# Nanobody variants against a Tilletia protein

The starting design was a nanobody (VHH) that sat against a largely hydrophobic patch of helices and loops on an Xaa-Pro dipeptidyl-peptidase-like domain-containing protein from Tilletia. Binding was never measured, and every structure and outcome described here is a computed prediction.

Target sequence, possibly one domain of the protein: MEESVFVPVSDSVQLEARIYNPSTSLAGSPAPRGLAIVAHPYGSLGGCFDDHVVCALAEALLVKRQFQVVTFNSRGVGQSTGRASWTGASESEDYQHVLEWSMRNFEAQHASVRGASIVLCGYSAGSLYCSTSKAKVSGSPRTWSTRPPLYVLVSYPQGVLWALSFFQSARYNKALNNLLVEGQADVLLVYGTKDDFTSQKTYESWTGPLQSSQLSVEAVKDADHFWRTRASLKKLVDCVEGWVGRHIQE

Starting nanobody: EVQLVESGGGLVQPGRSLTLSCAASGFTNDILFMTWYRQAPGKQRELVAWIVKGITDYADSVKGRFTISRDNAKNSIYLQMNSLRPEDTALYYCAAGDGDYPDPTEEELYWGQGTQVTVSS

Computed backbone of the complex, before any changes:
């Protein structure tokens, strides 16, 4: 089921969003097992919540993992208002507000749910923004799992981070390091070995010092930044969906 | 020696067009980031447009009127400026940085000397 909404992120900015709920026609009215937020890539590359990677990830989490999934258009994209920032600072704040709004909405729609998991997901530029957000449990703490929130960072654009963030790399590097502090999050970083924005060598050099039991790094052979082939997209989706499944069952 | 040379500025009437060029030479690595800045008299320098690996973006004041493009074979970028307005009057600078890790600061970019654009009736 799909619901279209506008999420207010400030007094003057509203973001176009879609809420996908697990089917209620299967096994009566099954409660969702969790909430996922999926951010799209940079808008000047055609990024929006209709992006094929965003849609594939959302569908997998919805159908195979029975998550409520929220996708949204960044400020200045589609019907979302506001203006894009040079650094991603506004977009990072937006992700946090969408997350908070979505958690409140989940609590209101699924009041009987206990122990729901939280997945923060972003593709390319969206992975930068999601990495700066933190799921803060308030209101209905029994609704949410006591396990750490799960972060899924797809094609994190490390190789061009300084340009895409307009020289604010330190902000995003700090945000990722904060997630890897014990007990804060479990993080999946997934990339294609043929990514031409961030080479495999760059990913390996960057992630080596990040060694943490909370970090999983997955290289998908022969995939590019855009996951153009059905085979590469399937490998991505299977990797993400499987990783999420293992972490919510353990 | 790394050099950025801007050209194509001049005096034009409102509503007319100009194309600015920036030629880069002397780089030993691939140029990752190229950009146009402008500085009007008595104002701070402001970003106009940038391009990195085919990703482009623009200041809101020029979006829809200006187009940045790149010729990788010549290590050159261009700024097509259409529907020029008096408020576009400024010294336009090209800046560039290579794509090696670790990240450069804005001050570590290579800068051109600028080309003057004057929009006046």
């Amino acid at each position: 089921m799909e619901e279209s909404v506008f999420v207010p992120v400030s007094d003057s900015v509203q973001l176009e969003a879609r809420i996908y709920n697990p089917s209620t026609s299967l096994a009566g009215s099954p409660a969702p097992r969790g909430l996922a937020i999926v951010a799209h890539p940079y808008g000047s590359l055609g990024g929006c919540f209709d992006d094929h990677v965003v849609c594939a990830l959302a569908e997998a989490l919805l159908v195979k993992r029975q998550f409520q999934v929220v996708t949204f258009n960044s400020r200045g994209v589609g019907q979302s208002t506001g203006r894009a920032s040079w650094t991603g600072a506004s977009e990072s704040e937006d992700y946090q507000h969408v997350l908070e709004w979505s958690m409140r909405n989940f609590e209101a729609q699924h009041a009987s749910v206990r122990g729901a998991s939280i997945v923060l997901c972003g593709y390319s530029a969206g992975s930068l923004y999601c990495s700066t957000s933190k799921a803060k449990v308030s209101g209905s703490p029994r609704t949410w799992s006591t396990r750490p929130p799960l972060y899924v960072l797809v094609s994190y654009p490390q190789g061009v981070l300084w340009a895409l963030s307009f020289f604010q790399s330190a902000r995003y590097n700090k945000a990722l390091n904060n997630l890897l502090v014990e007990g804060q999050a479990d993080v999946l970083l997934v990339y294609g070995t043929k990514d031409d924005f961030t080479s495999q060598k760059t990913y390996e050099s960057w992630t080596g010092p990040l060694q943490s039991s909370q970090l999983s790094v997955e290289a998908v052979k022969d995939a590019d930044h855009f996951w153009r082939t059905r085979a590469s997209l399937k490998k991505l989706v299977d990797c993400v969906e499987g990783w999420v499944g293992r972490h919510i069952q353990e | 020696e790394v050099q950025l040379v801007e050209s194509g500025g001049g005096l034009v009437q409102p509503g007319r067009s100009l194309t600015l060029s920036c030629a880069a030479s002397g780089f030993t690595n691939d140029i990752l980031f190229m950009t146009w800045y402008r500085q009007a008299p008595g104002k701070q320098r402001e970003l106009v447009a940038w391009i990195v690996k085919g990703i482009t973006d623009y200041a809101d004041s020029v979006k829809g009127r200006f187009t940045i493009s790149r010729d990788n074979a010549k290590n050159s970028i261009y700024l097509q400026m259409n529907s020029l307005r008096p408020e576009d009057t400024a010294l336009y600078y090209c800046a560039a940085g290579d794509g090696d890790y670790p990240d450069p600061t804005e001050e570590e970019l290579y800068w051109g000397q600028g080309t003057q654009v004057t929009v006046s009736s």

Residues are numbered sequentially along each chain, without an antibody numbering scheme. In the nanobody's first binding loop, CDR1, L32 and F33 covered target V160, W162 and A163. In CDR2, W50 and I55 lay against target Y42, L45, W86, L164 and F197, while K53, T56 and D57 supplied hydrogen bonds. CDR3 reached target W162, F167 and S169. From the framework, L47 met target W86 and F166, and D60 formed a salt bridge with target R83.

Each step made one or more swaps in the nanobody and was compared with the baseline, the best design up to that point.

## Across the three binding loops

Step 1 made the swap Y101R in CDR3, and the variant ranked level with the baseline, which was kept. Neither tyrosine nor arginine held a persistent contact with the target, which probably explains why the added charge mattered so little.

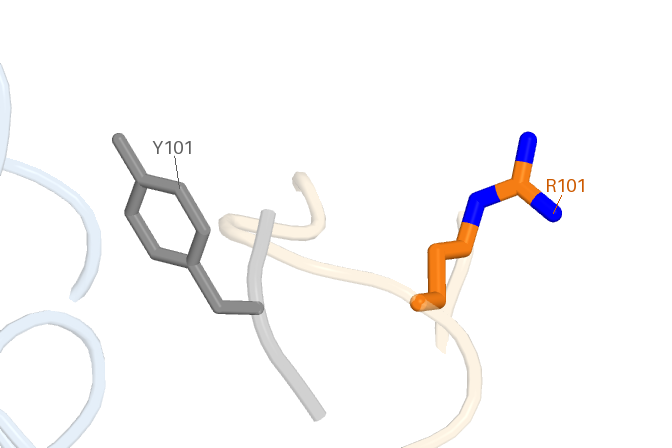
Y101R, with the old binder laid onto the new pose, the old side chain gray and the new one orange; target residues, blue in other close-ups, are too distant to be drawn. Only one of the repeated predictions is pictured each time, with dashes for its possible hydrogen bonds; some don't hold up in repeat predictions, and the text doesn't count them.

In step 2, W50Y in CDR2 ranked far lower and was dropped. The tryptophan had rested against target Y42, W86 and L164, whereas the tyrosine variant could not be placed reliably. A smaller, more polar aromatic side chain may have left too much of this hydrophobic surface uncovered.

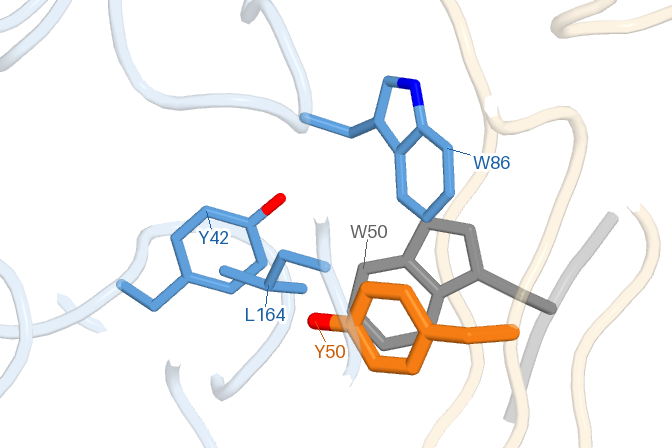
W50Y beside target Y42, W86 and L164.

Step 3 combined G99K and D103N in CDR3. The pair ranked lower, so the baseline stood. G99 had only grazed target W162, and D103 had formed a hydrogen bond with target S169; the variant's position was uncertain. Lysine's bulk or the loss of aspartate's charge could have been responsible, but the effects could not be separated.

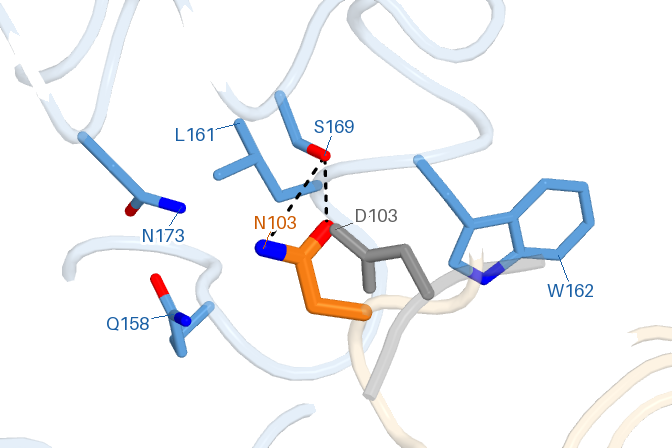
D103N with target Q158, L161, W162, S169 and N173.

The CDR2 swap T56S, in step 4, left the rank about unchanged and was not kept. T56 had used its backbone to form a hydrogen bond with target S44, which serine only brushed. Elsewhere, binder D57 settled against target Y42, and binder L32 lost contact with target V160. Threonine's extra methyl group appeared to contribute little.

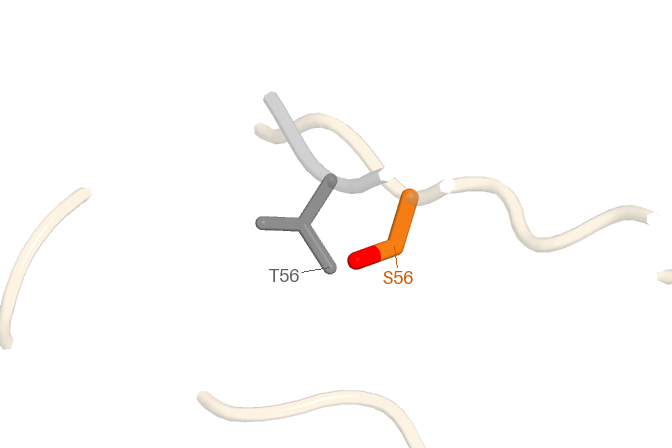
T56S, with no target residue near enough to be drawn.

Step 5 introduced F33I in CDR1, which ranked lower and was set aside. Phenylalanine had lain against target W162 and A163, and no dependable pose emerged with isoleucine. Both side chains are hydrophobic, so shape was a plausible cause: isoleucine branches right next to the backbone, which limits how it can fit a surface.

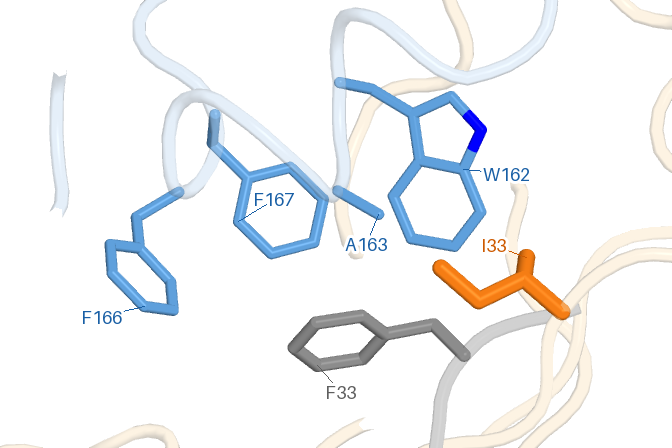
F33I beside target W162, A163, F166 and F167.

Step 6 paired L32W in CDR1 with D103M in CDR3, and the variant ranked far lower. L32 had touched target V160 and W162, while D103 had bonded to target S169. The new placement was too uncertain to show contacts. Tryptophan may have crowded the site, and methionine is a poor hydrogen-bond partner, but neither swap could be blamed individually. Both were dropped.

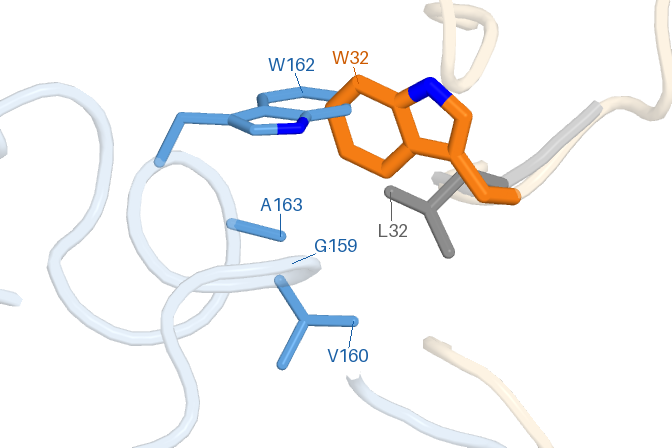
L32W, with the variant laid onto the earlier design's pose, near target G159, V160, W162 and A163.

With L32D and F33D together, step 7 ranked far lower, leaving the starting design as the baseline. The original side chains had covered target V160, W162 and A163, and the variant had no well-defined position. Burying neighboring negative charges against nonpolar groups strips them of water with little in return, a likely reason for the pair's result.

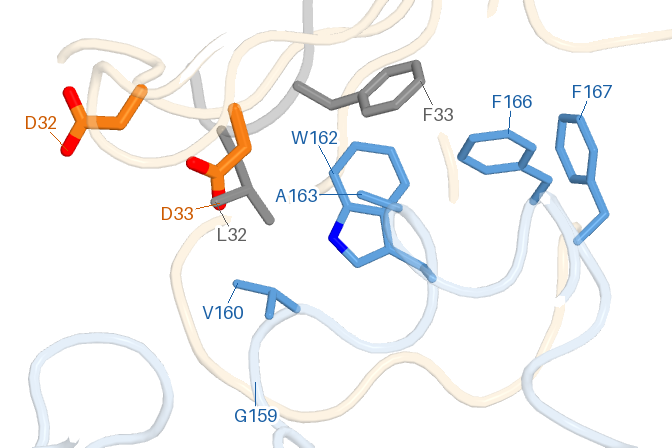
L32D and F33D with target G159, V160, W162, A163, F166 and F167.

## CDR2 and the target loop around W86

Step 8 made the swap D57R, which ranked higher and became the baseline. Aspartate had formed a hydrogen bond with target Y42 and touched W86. Arginine lay along target Y42, A84 and W86 and made a hydrogen bond to the backbone of S85. Its long, flexible side chain probably suited this loop by offering both a surface for the aromatic rings and a hydrogen-bond donor for the backbone.

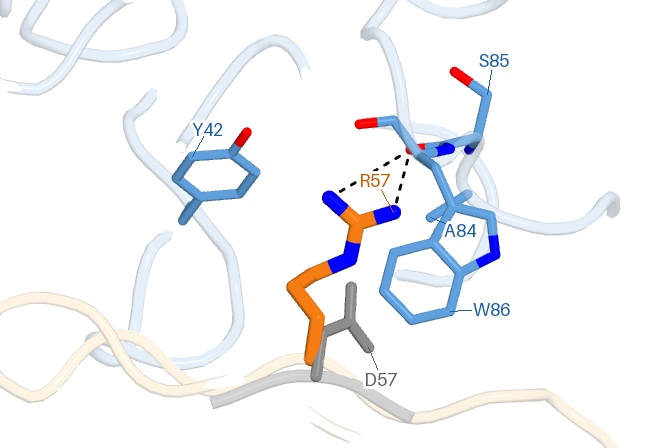
D57R among target Y42, A84, S85 and W86.

In step 9, R57W ranked far lower, and arginine stayed. The contacts with target Y42, A84, S85 and W86 gave way to an unreliable pose. Size alone was evidently not arginine's advantage, and the rigid indole of tryptophan may have been unable to fit the loop while reaching its backbone.

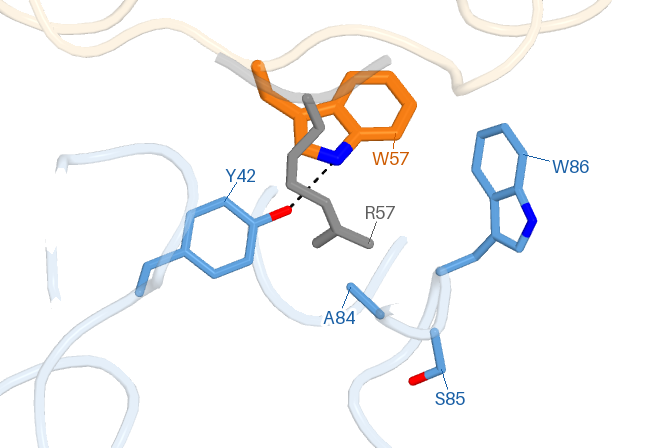
R57W beside target Y42, A84, S85 and W86.

Step 10 joined R57N with G97A in CDR3. This variant ranked higher, and both swaps were carried forward. Asparagine gave up arginine's contact with target A84, but kept the W86 contact and the bond to the S85 backbone, and also formed a hydrogen bond with Y42. Its amide can both donate and accept hydrogen bonds, which may suit these partners.

Alanine, meanwhile, rested against target W162, which glycine had scarcely reached. Binder F33 and W50 gained contact with target F166, while binder L32 and L109 lost target V160 and W162, respectively. Either swap, or both, could have produced the gain.

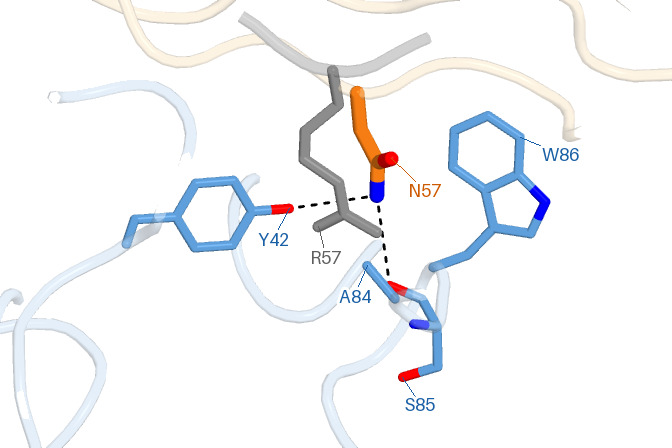
R57N with target Y42, A84, S85 and W86.

## The surface around target W162 and W86

Step 11 made the CDR1 swap F33L. It ranked far higher and became the baseline. Leucine touched the same target residues as phenylalanine had in the preceding baseline, W162, A163, F166 and F167, so the contacts alone did not explain the gain. Leucine is smaller than phenylalanine and branches farther from the backbone than isoleucine, and may have fitted with less strain than either, although isoleucine was tried in an earlier design.

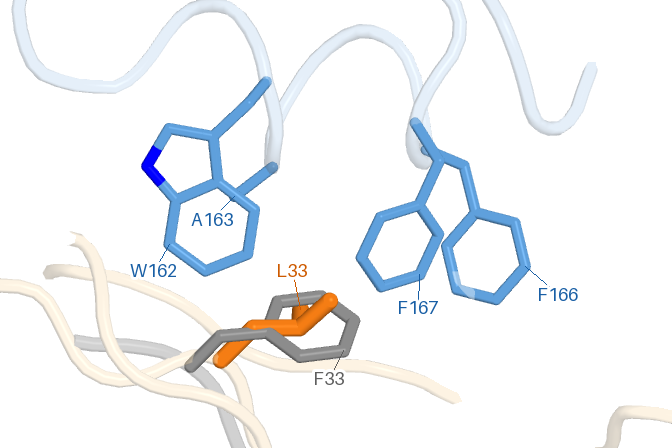
F33L among target W162, A163, F166 and F167.

N57R and G99N, combined in step 12, ranked about even with the baseline and were not adopted. Arginine traded the hydrogen bond with target Y42 for close contact with Y42 and A84 and a salt bridge with E91, while retaining S85 and W86. Where G99 had skimmed target W162, N99 formed hydrogen bonds with it and with the backbone of target G159.

CDR1 also rearranged: binder L32 took over target V160 and W162 from binder I31, and target A163 from binder L33. The new polar bonds brought no net benefit, perhaps because they replaced other contacts and interactions with water.

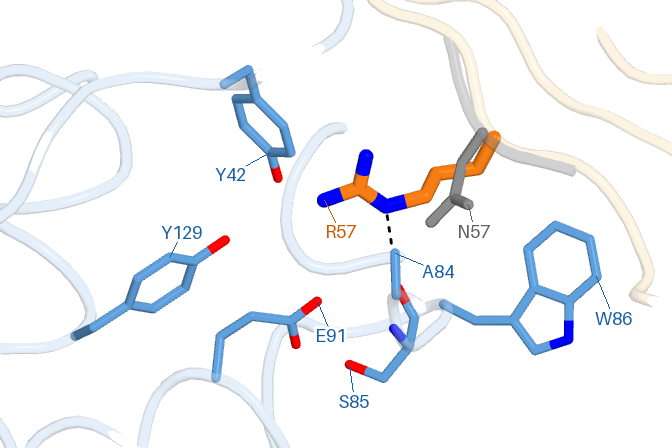
N57R with target Y42, A84, S85, W86, E91 and Y129.

## The CDR2 turn

Step 13 applied T56S to the current baseline, and the rank hardly moved, so threonine remained. Here both residues made the backbone hydrogen bond to target S44. A bond through the main chain needs no particular side-chain group, which fits the tolerance for serine in both designs.

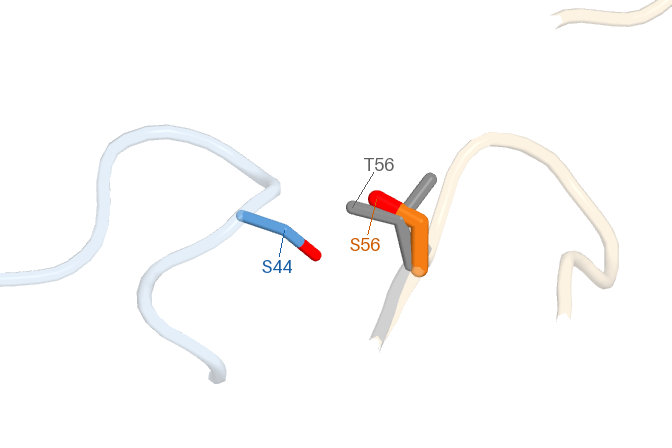
T56S beside target S44.

In step 14, I55Y ranked far lower and was discarded. Isoleucine had nestled among target Y42, L45, L164 and F197. Tyrosine retained only L45 of these, touching target F226 and forming a hydrogen bond with R228 as the nanobody shifted.

In the new pose, binder L32 met target F197, and binder Y37 met target F166 and F167. Binder I31 lost target V160 and W162, and binder L33 lost target F166. The ring was probably too large for the pocket, so that accommodating it disturbed the wider interface.

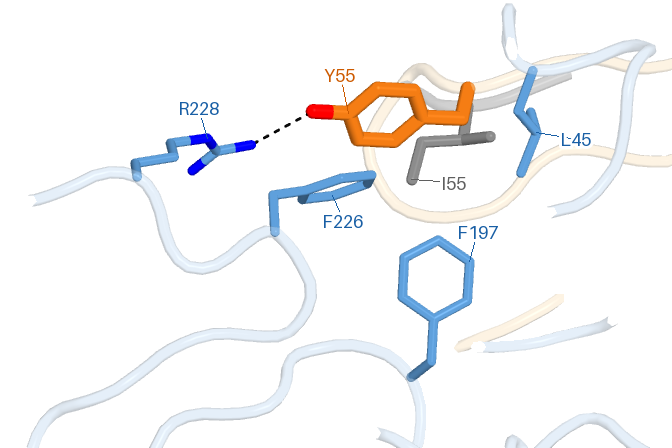
I55Y, with the old binder laid onto the new pose, near target L45, F197, F226 and R228.

Step 15 tried I55F, which ranked far lower and left the baseline in place. The variant could not be positioned with confidence, whereas isoleucine had sat against target Y42, L45, L164 and F197. Since phenylalanine lacks tyrosine's hydroxyl, the two results pointed to the ring's size or shape as the likely difficulty.

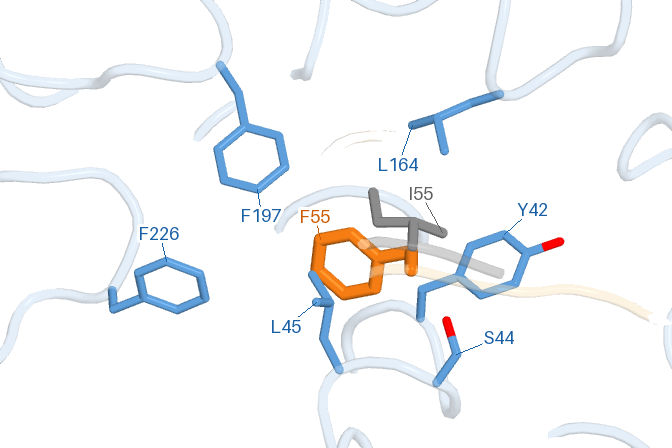
I55F, with the variant laid onto the earlier design's pose, among target Y42, S44, L45, L164, F197 and F226.

The swap in step 16, V52Y, ranked far lower and was not kept. Valine had lain against target A163, and the tyrosine variant yielded no trustworthy pose. So close to the target helix, there was probably little room for an aromatic ring.

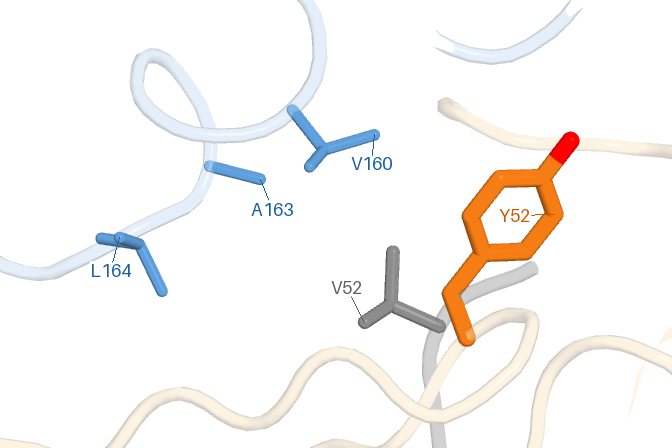
V52Y beside target V160, A163 and L164.

## The whole interface

The best design was the one from step 11. It differed from the start by F33L, D57N and G97A, ranked far higher, and had a confidently predicted interface.

Final nanobody: EVQLVESGGGLVQPGRSLTLSCAASGFTNDILLMTWYRQAPGKQRELVAWIVKGITNYADSVKGRFTISRDNAKNSIYLQMNSLRPEDTALYYCAAADGDYPDPTEEELYWGQGTQVTVSS

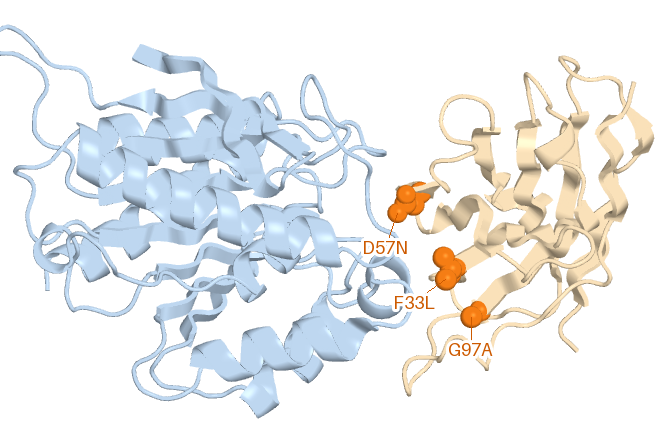
The final complex, with the target pale blue, the binder pale orange and the side chains that differ from the start shown as orange spheres.

Against this target, the predictions favored a closely fitted hydrophobic core. Binder position 33 did best with leucine against target W162, A163, F166 and F167, and position 50 with tryptophan against target W86, L164 and F166. Compact aliphatic side chains suited binder position 52, beside target A163, and position 55, among target Y42, L45, L164 and F197. Binder I31, A97, D103 and P104 surrounded target W162, while binder E106 and L109 covered target F167.

At binder position 57, the predictions favored asparagine or arginine, both able to donate a hydrogen bond to the backbone of target S85. Other polar links ran from binder K53, T56 and D60 to target D196, S44 and R83, respectively; of these binder positions only 56 was varied, and it tolerated serine. The predictions argued against aromatic rings at binder positions 52 and 55, tryptophan at 57, tyrosine at 50, isoleucine at 33, and paired aspartates at 32 and 33.